# Nanobody substitutions against L-ectoine synthase

The target is L-ectoine synthase from Alphaproteobacteria.

Target sequence: MIVRDFNKIIKDERERVVSDAQWSSVRMLLADDGMGFSFHITFLEPGSEHTFEYKNHFESVYCMQGKGSITDIATGETHEIKPGVMYALDKHDRHILRAEEELVMACCFNPPVTGKEVHQADGSYALESA

Starting nanobody, numbered sequentially along the chain: QVKLEESGGGLVQAGGSLRLSCAASGSTFSLMWMGWFRQAPGKEREFVADIGGLFGDPYYADSVKGRFTIYRDNYKNTVYLQMNSLKPEDTAVYYCNAFYLPDLRDYWGQGTQVTVSS

Structure prediction before any mutation:
């Protein structure tokens, strides 16, 4: 059984926190935990807008708090994000994520991230060799 | 840019109470993990208490547990430290701290003096 406390991570394990301008990710499960997926709490500042594409991972995202939108670039369709909404990038969909209010989201990646990735110029994470 | 403004320090008799306040501005309050440290003359700065932004769980140093209560008011962008049953050994400059997730930096207030007389 693995148990991690978000507040303990913020205090004692800040290497698990990754920040990039207007977003932050707190890594609660990573590839070396052996779960087959990684699990993160992601924060976006109000007014932020980011284009992402996760070519090497499927991502599932659940909105815990806030308000924003996600635009599917391939179709041009925009969906509202609010507490209780989830989205899944089942085709590694390139998308625009916007925060009207601060967004707090639970994110799951499969295959998992290692926690050492940086976003590529195209908004993706490179796949780490396991 | 995160700015922290402390208030509420002062002189109090042993057994008394004070409430410290730390008002935060300049950035998104809910992305700040905030707390209090203190430093007595000639001693190292020591942790007192902290509280998370989203998951509001307070955590306390053993020396203050049961006597101090930390809480936040998201409407006022303020973190409070309620200090009860004060002892002379609680005499120190109390510093507000905020860890701001988007830039991964700690920010500090200028400190507020708490003096507990016998």

All structures and binding changes described here come from computational prediction rather than measurement.

## Round 1: F99->E/D103->S/L104->M

With F99->E/D103->S/L104->M in CDR3, the nanobody underperforms the starting design in silico. Originally, F99 lies against target I10 and R14, L104 covers target V17 and S19, and D103 has no stable partner. The variant cannot be placed reliably, so its contacts are unknown. Putting a charge beside I10 may hurt, but the three effects cannot be separated.

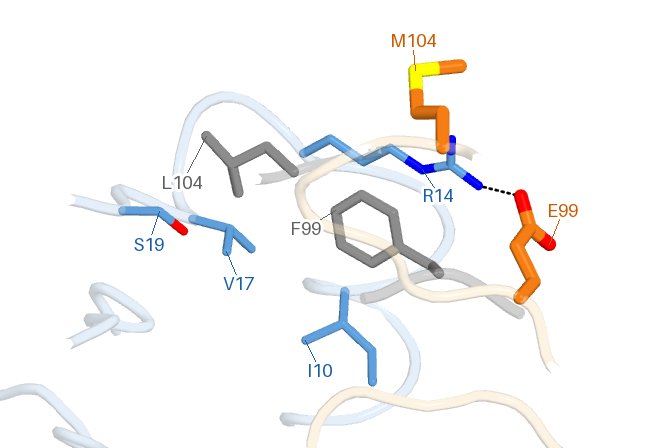
F99->E and L104->M near target I10, R14, V17 and S19, with old side chains gray, new ones orange and target residues blue. In every panel, a dashed line is a polar contact in that particular model; a bond that most other predictions lack is treated as absent in the text.

## Round 2: P102->V

P102->V, in CDR3, comes out ahead in the prediction and becomes the running best. Valine keeps proline's contact with target E45 and adds a backbone hydrogen bond to target S19. Proline lacks an amide hydrogen, so restoring one may explain the gain. Contacts also shift elsewhere: binder D50 gains a salt bridge to target K11, and binder F55 replaces W33 in hydrogen bonding to target N7.

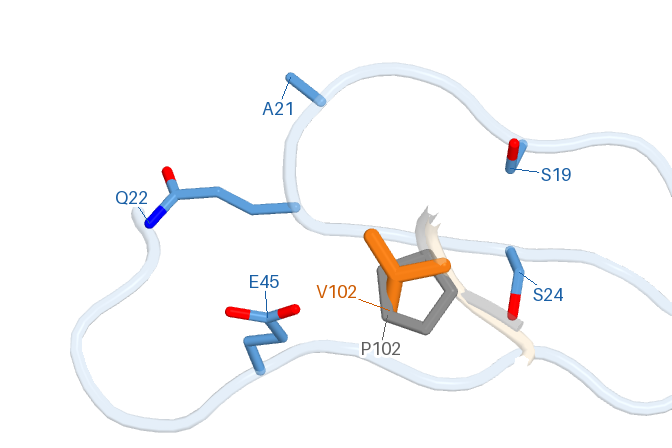
P102->V beside target S19, A21, Q22, S24 and E45.

## Round 3: Y59->F/V102->G/D103->L

Predicted affinity is lower with Y59->F/V102->G/D103->L, and the running best stands. Beforehand, Y59 in CDR2 rests on target K11, V102 engages target S19 and E45, and D103 only grazes S19. No dependable binding geometry emerges for the variant. Glycine might loosen CDR3, though the cause remains open.

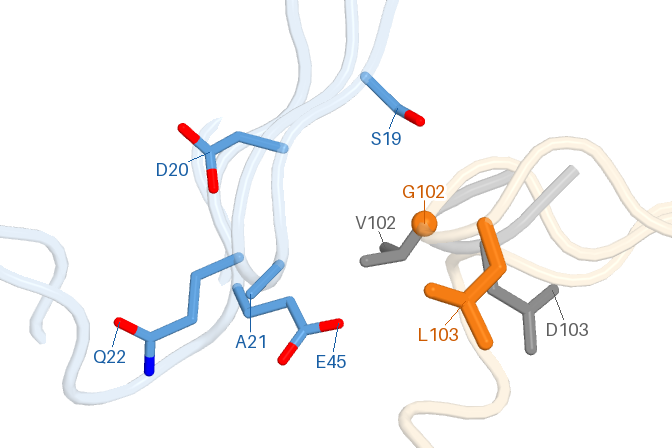
V102->G and D103->L near target S19, D20, A21, Q22 and E45.

## Round 4: F99->Y

F99->Y leaves predicted affinity about level and is not kept. Either ring sits against I10 and R14 on the target's helix, and the added hydroxyl finds no partner there.

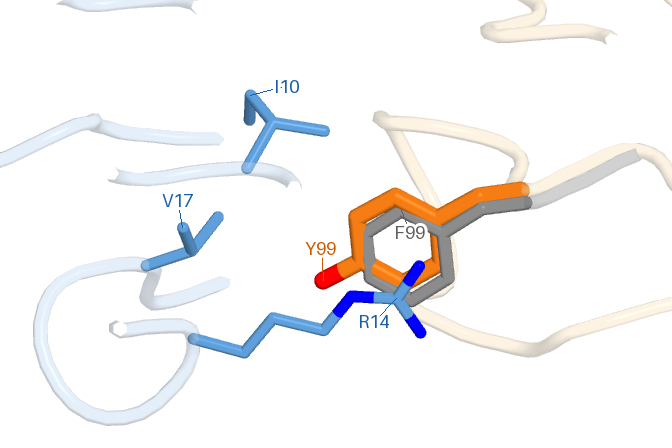
F99->Y with target I10, R14 and V17.

## Round 5: F29->S/G56->P/V102->Y

F29->S/G56->P/V102->Y outperforms the running best by a wide margin in silico, and all three substitutions carry forward. Y102 retains the S19 bond and E45 contact while spreading across target Q22, W23, F43 and L44. It also hydrogen bonds to target E102 and to the backbone of L44 and E45.

In CDR1, S29 touches target P46, where F29 had no lasting contact. Position 56 in CDR2 stays off the target. A ring with a polar tip plausibly suits this mixed aromatic and polar patch, but the round does not isolate tyrosine's share.

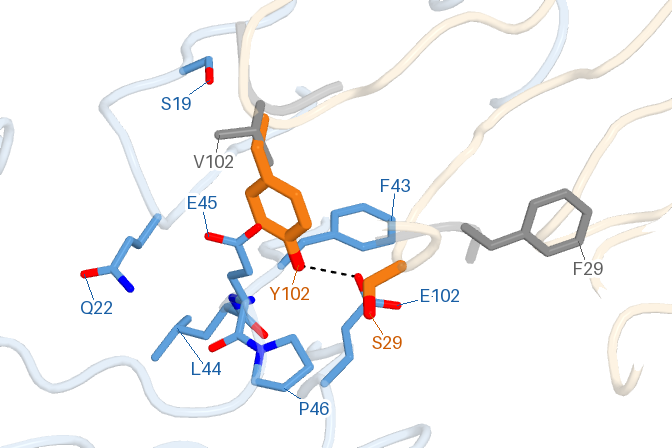
V102->Y and F29->S among target S19, Q22, F43, E45, P46 and E102.

## Round 6: Y102->I

Y102->I comes out behind in the prediction, so tyrosine stays. Isoleucine preserves the backbone bond to target S19 and still meets Q22, W23 and E45. It loses F43, L44 and all of tyrosine's side-chain hydrogen bonds, suggesting that reach or a polar end matters here.

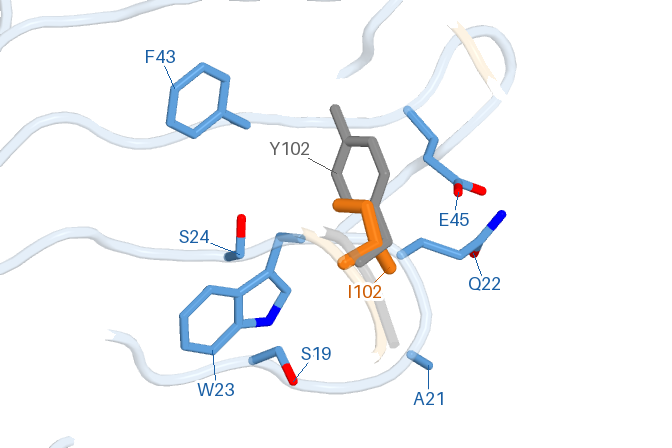
Y102->I beside target S19, Q22, W23, F43 and E45.

## Round 7: D106->E

The prediction barely moves for D106->E in CDR3, and aspartate remains. Glutamate keeps the salt bridge to target R14 and also lies against that residue, while binder F99 loses contact with target I10. Either acid appears long enough.

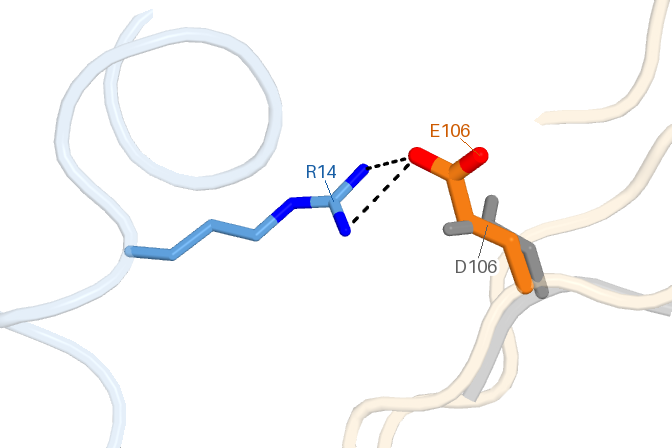
D106->E next to target R14.

## Round 8: M32->G

Predicted affinity is higher with M32->G in CDR1, which becomes the running best. Methionine sits against target F6 and F43, whereas glycine merely brushes target I10. Binder Y100 also loses a hydrogen bond to target E45. These losses do not explain the gain; removing the side chain may relieve crowding or let the loop settle differently.

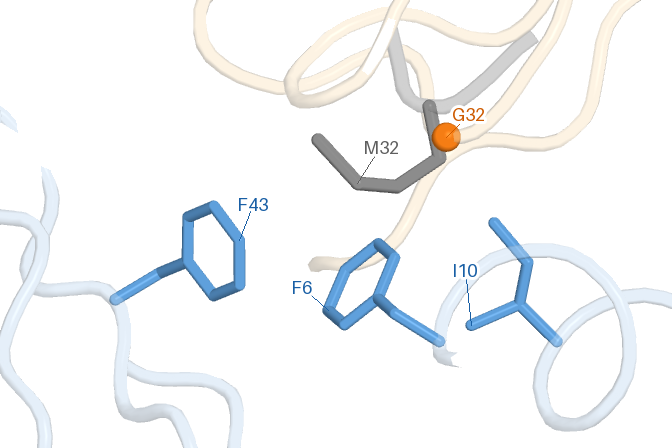
M32->G near target F6, I10 and F43.

## Round 9: D106->W

D106->W underperforms in silico and is dropped. Tryptophan lies against target R14 but cannot form aspartate's salt bridge. Since glutamate is tolerated, negative charge is probably what counts at this position.

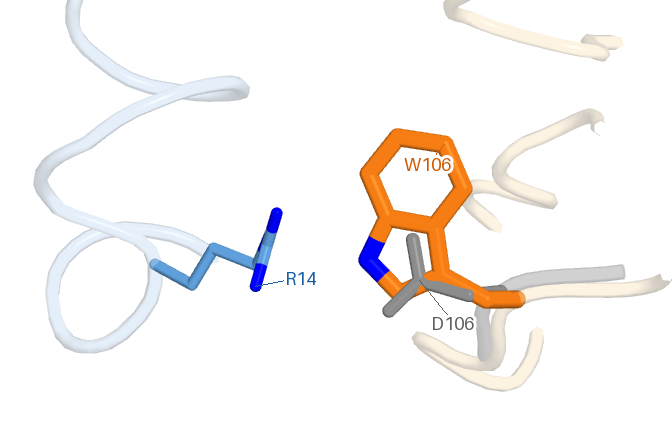
D106->W next to target R14.

## Round 10: S30->G

S30->G, in CDR1, roughly ties in the prediction, and serine is retained. Glycine keeps the backbone hydrogen bond to target E102 but gives up serine's side-chain bond to it and the contact with target F43. Binder S29 now touches E102, which may compensate. The hydroxyl at position 30 seems dispensable.

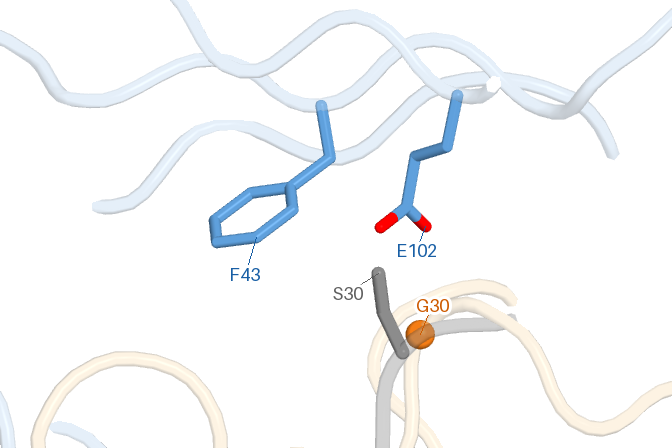
S30->G beside target F43 and E102.

## Round 11: Y102->R

With Y102->R, predicted affinity is essentially unchanged, and the running best keeps tyrosine. Arginine holds only the backbone bond to target S19 and the contact with E45. Meanwhile, binder S29 and S30 gain hydrogen bonds to E45, and binder L101 switches its backbone bond from target S24 to S19. These adjustments, perhaps with a positive charge near an acidic loop, may offset the lost ring contacts.

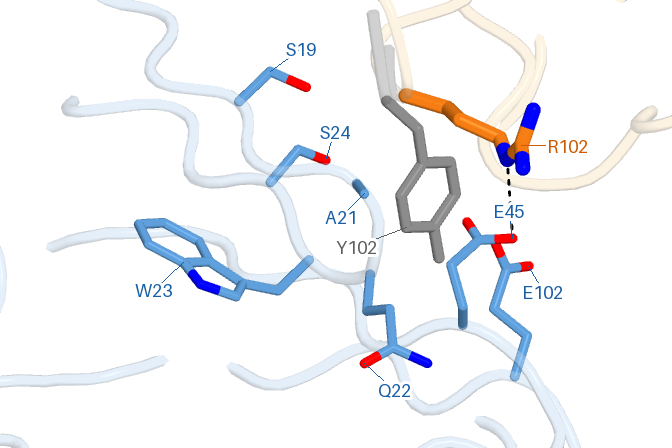
Y102->R among target S19, Q22, W23, E45 and E102.

## Round 12: G32->Q/F99->L/Y102->R

The combination G32->Q/F99->L/Y102->R comes out behind in the prediction and is set aside. Q32 reaches target F43, and L99 keeps phenylalanine's partners, target I10 and R14. R102 loses the S19 bond but forms a salt bridge with target E45 and a hydrogen bond to the target's A21 backbone. Arginine alone is neutral, so suspicion falls on added bulk at 32, the missing ring at 99, or an interplay among the three.

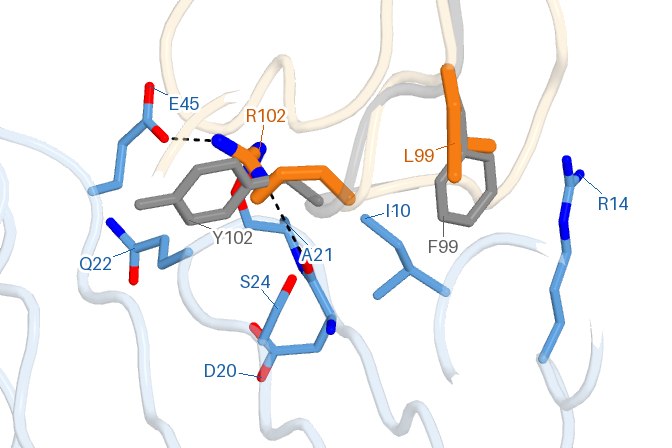
Y102->R and F99->L with target I10, R14, A21 and E45.

## Round 13: G32->L

For G32->L, predicted affinity is lower, and glycine stays. Leucine settles against target F6, I10 and F43, where glycine hardly makes contact. Like methionine, it touches more of the target yet fares worse, supporting the inference that this position needs space or backbone freedom.

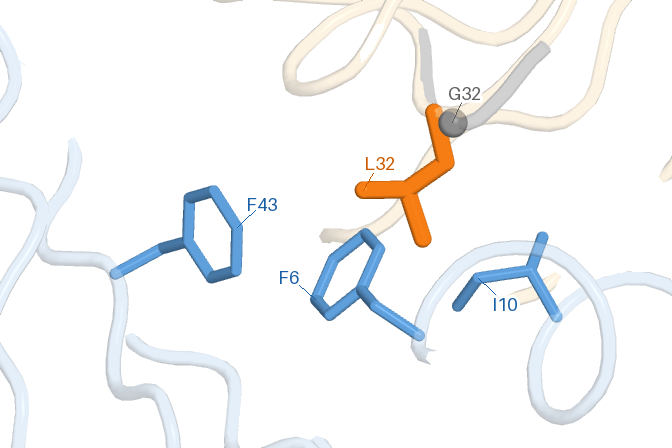
G32->L against target F6, I10 and F43.

## Round 14: W33->Y/G53->I/F99->Y

W33->Y/G53->I/F99->Y performs on a par with the running best in silico and is not adopted. Y33 in CDR1 keeps tryptophan's contacts with target I10 and K11 and adds a hydrogen bond to target R14. Y99 matches phenylalanine's contacts, and position 53 in CDR2 remains unengaged. Binder D57 comes close to target D5, a possible repulsion that could cancel a small gain.

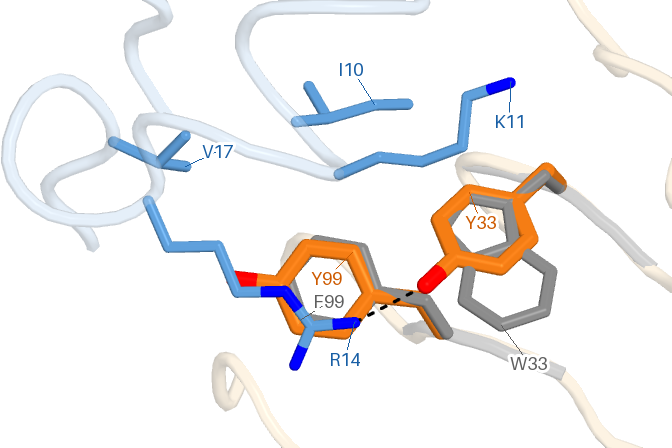
W33->Y and F99->Y near target I10, K11, R14 and V17.

## Round 15: L54->Y/Y59->F/L101->Y

L54->Y/Y59->F/L101->Y underperforms the running best in silico, and none of it carries forward. In CDR2, Y54 keeps target F43 and V104 but trades F6 for M64 and Q65, while position 59 still only skims target K11. In CDR3, Y101 keeps leucine's F43 contact and S24 backbone bond and extends to target F6 and I10.

Binder F99 loses I10, and binder D57 again approaches target D5. The larger rings may crowd this hydrophobic surface, although neither can be singled out.

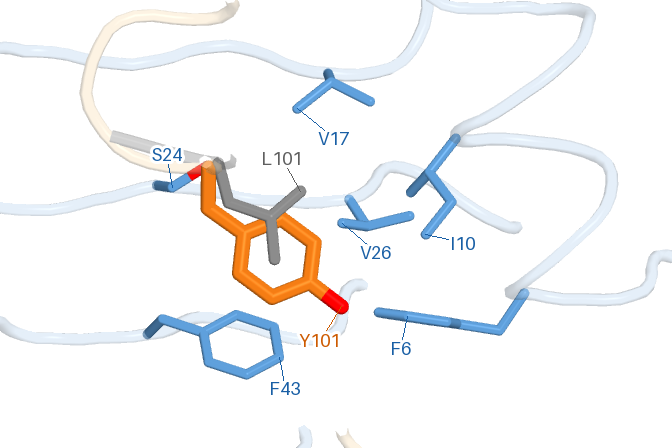
L101->Y among target F6, I10, V17, S24 and F43.

## Round 16: L101->W

L101->W comes out far behind in the prediction, leaving leucine in place. Tryptophan retains the target S24 bond and F43 contact and adds F6, while binder Y100 regains its bond to target E45. The contacts alone do not account for the drop. Together with the tyrosine variant, it suggests a site too tight for large rings.

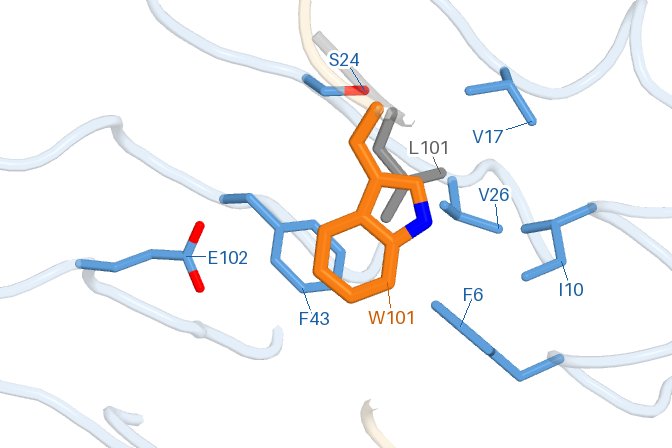
L101->W among target F6, I10, S24, V26 and F43.

## Round 17: S29->F/F55->W/Y102->N

Predicted affinity is much lower with S29->F/F55->W/Y102->N, so the running best holds. N102 keeps only the backbone bond to target S19. F29 leaves target P46 and lies on W23, S24, F43, L44 and E45, much of tyrosine's former patch. W55 reproduces phenylalanine's contacts with target F6, M64 and N7.

Binder L101 also loses its bond to target S24. A ring arriving from CDR1 may be a poor replacement for Y102, but the three effects are entangled.

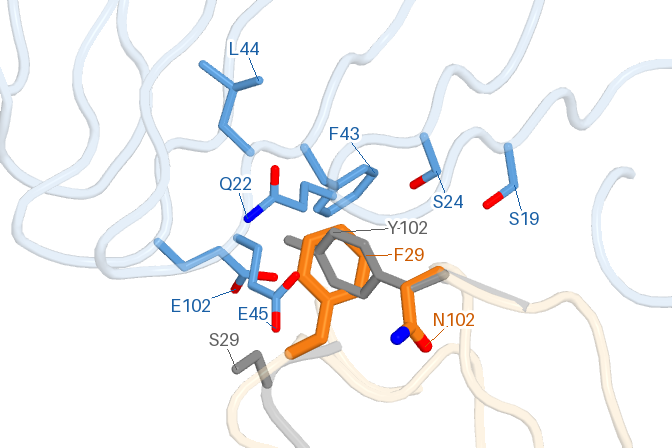
Y102->N and S29->F near target S19, F43, L44, E45 and E102.

## The design with F29->S/M32->G/G56->P/P102->Y

The overall best is the round 8 design, which combines the substitutions from rounds 2, 5 and 8. It far outperforms the start in silico, with a confidently modelled interface.

Final sequence: QVKLEESGGGLVQAGGSLRLSCAASGSTSSLGWMGWFRQAPGKEREFVADIGGLFPDPYYADSVKGRFTIYRDNYKNTVYLQMNSLKPEDTAVYYCNAFYLYDLRDYWGQGTQVTVSS

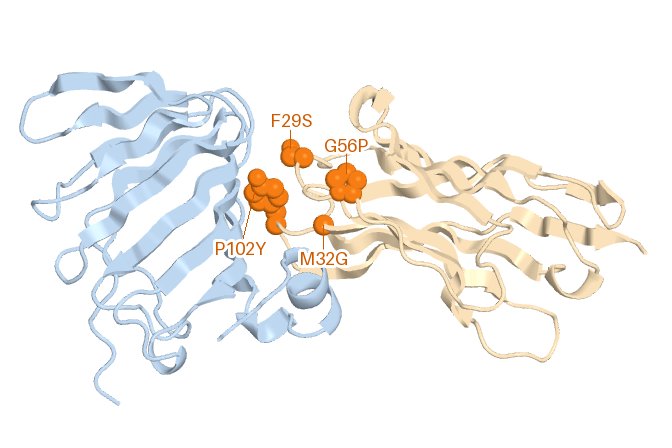
The whole final complex, with the target pale blue, the binder pale orange and side chains that differ from the start as orange spheres.

## What the predictions favor

At binder position 102, the predictions favor a backbone able to hydrogen bond to target S19 and a long side chain with a polar end. Tyrosine spans the patch from target Q22 and W23 to F43, E45 and E102, and arginine does about as well. Serine at 29 and proline at 56 arrive with tyrosine, so their own value is unknown.

Around target F6, I10 and F43, fit appears to matter more than bulk. Glycine is preferred at binder 32, and leucine at 101, whose backbone bonds to target S24. Binder L54 and F55 cover the surface around F6, M64 and V104, and L104 covers V17 and S19, though none is tested alone.

Along the target's helix, the best design places aromatic rings at 33 and 99 against I10, with phenylalanine or tyrosine equally acceptable at 99. Binder D50 pairs with target K11, and either acid at 106 pairs with R14.

The predictions argue against proline or isoleucine at 102, methionine or leucine at 32, large rings at 101, and giving up the negative charge at 106.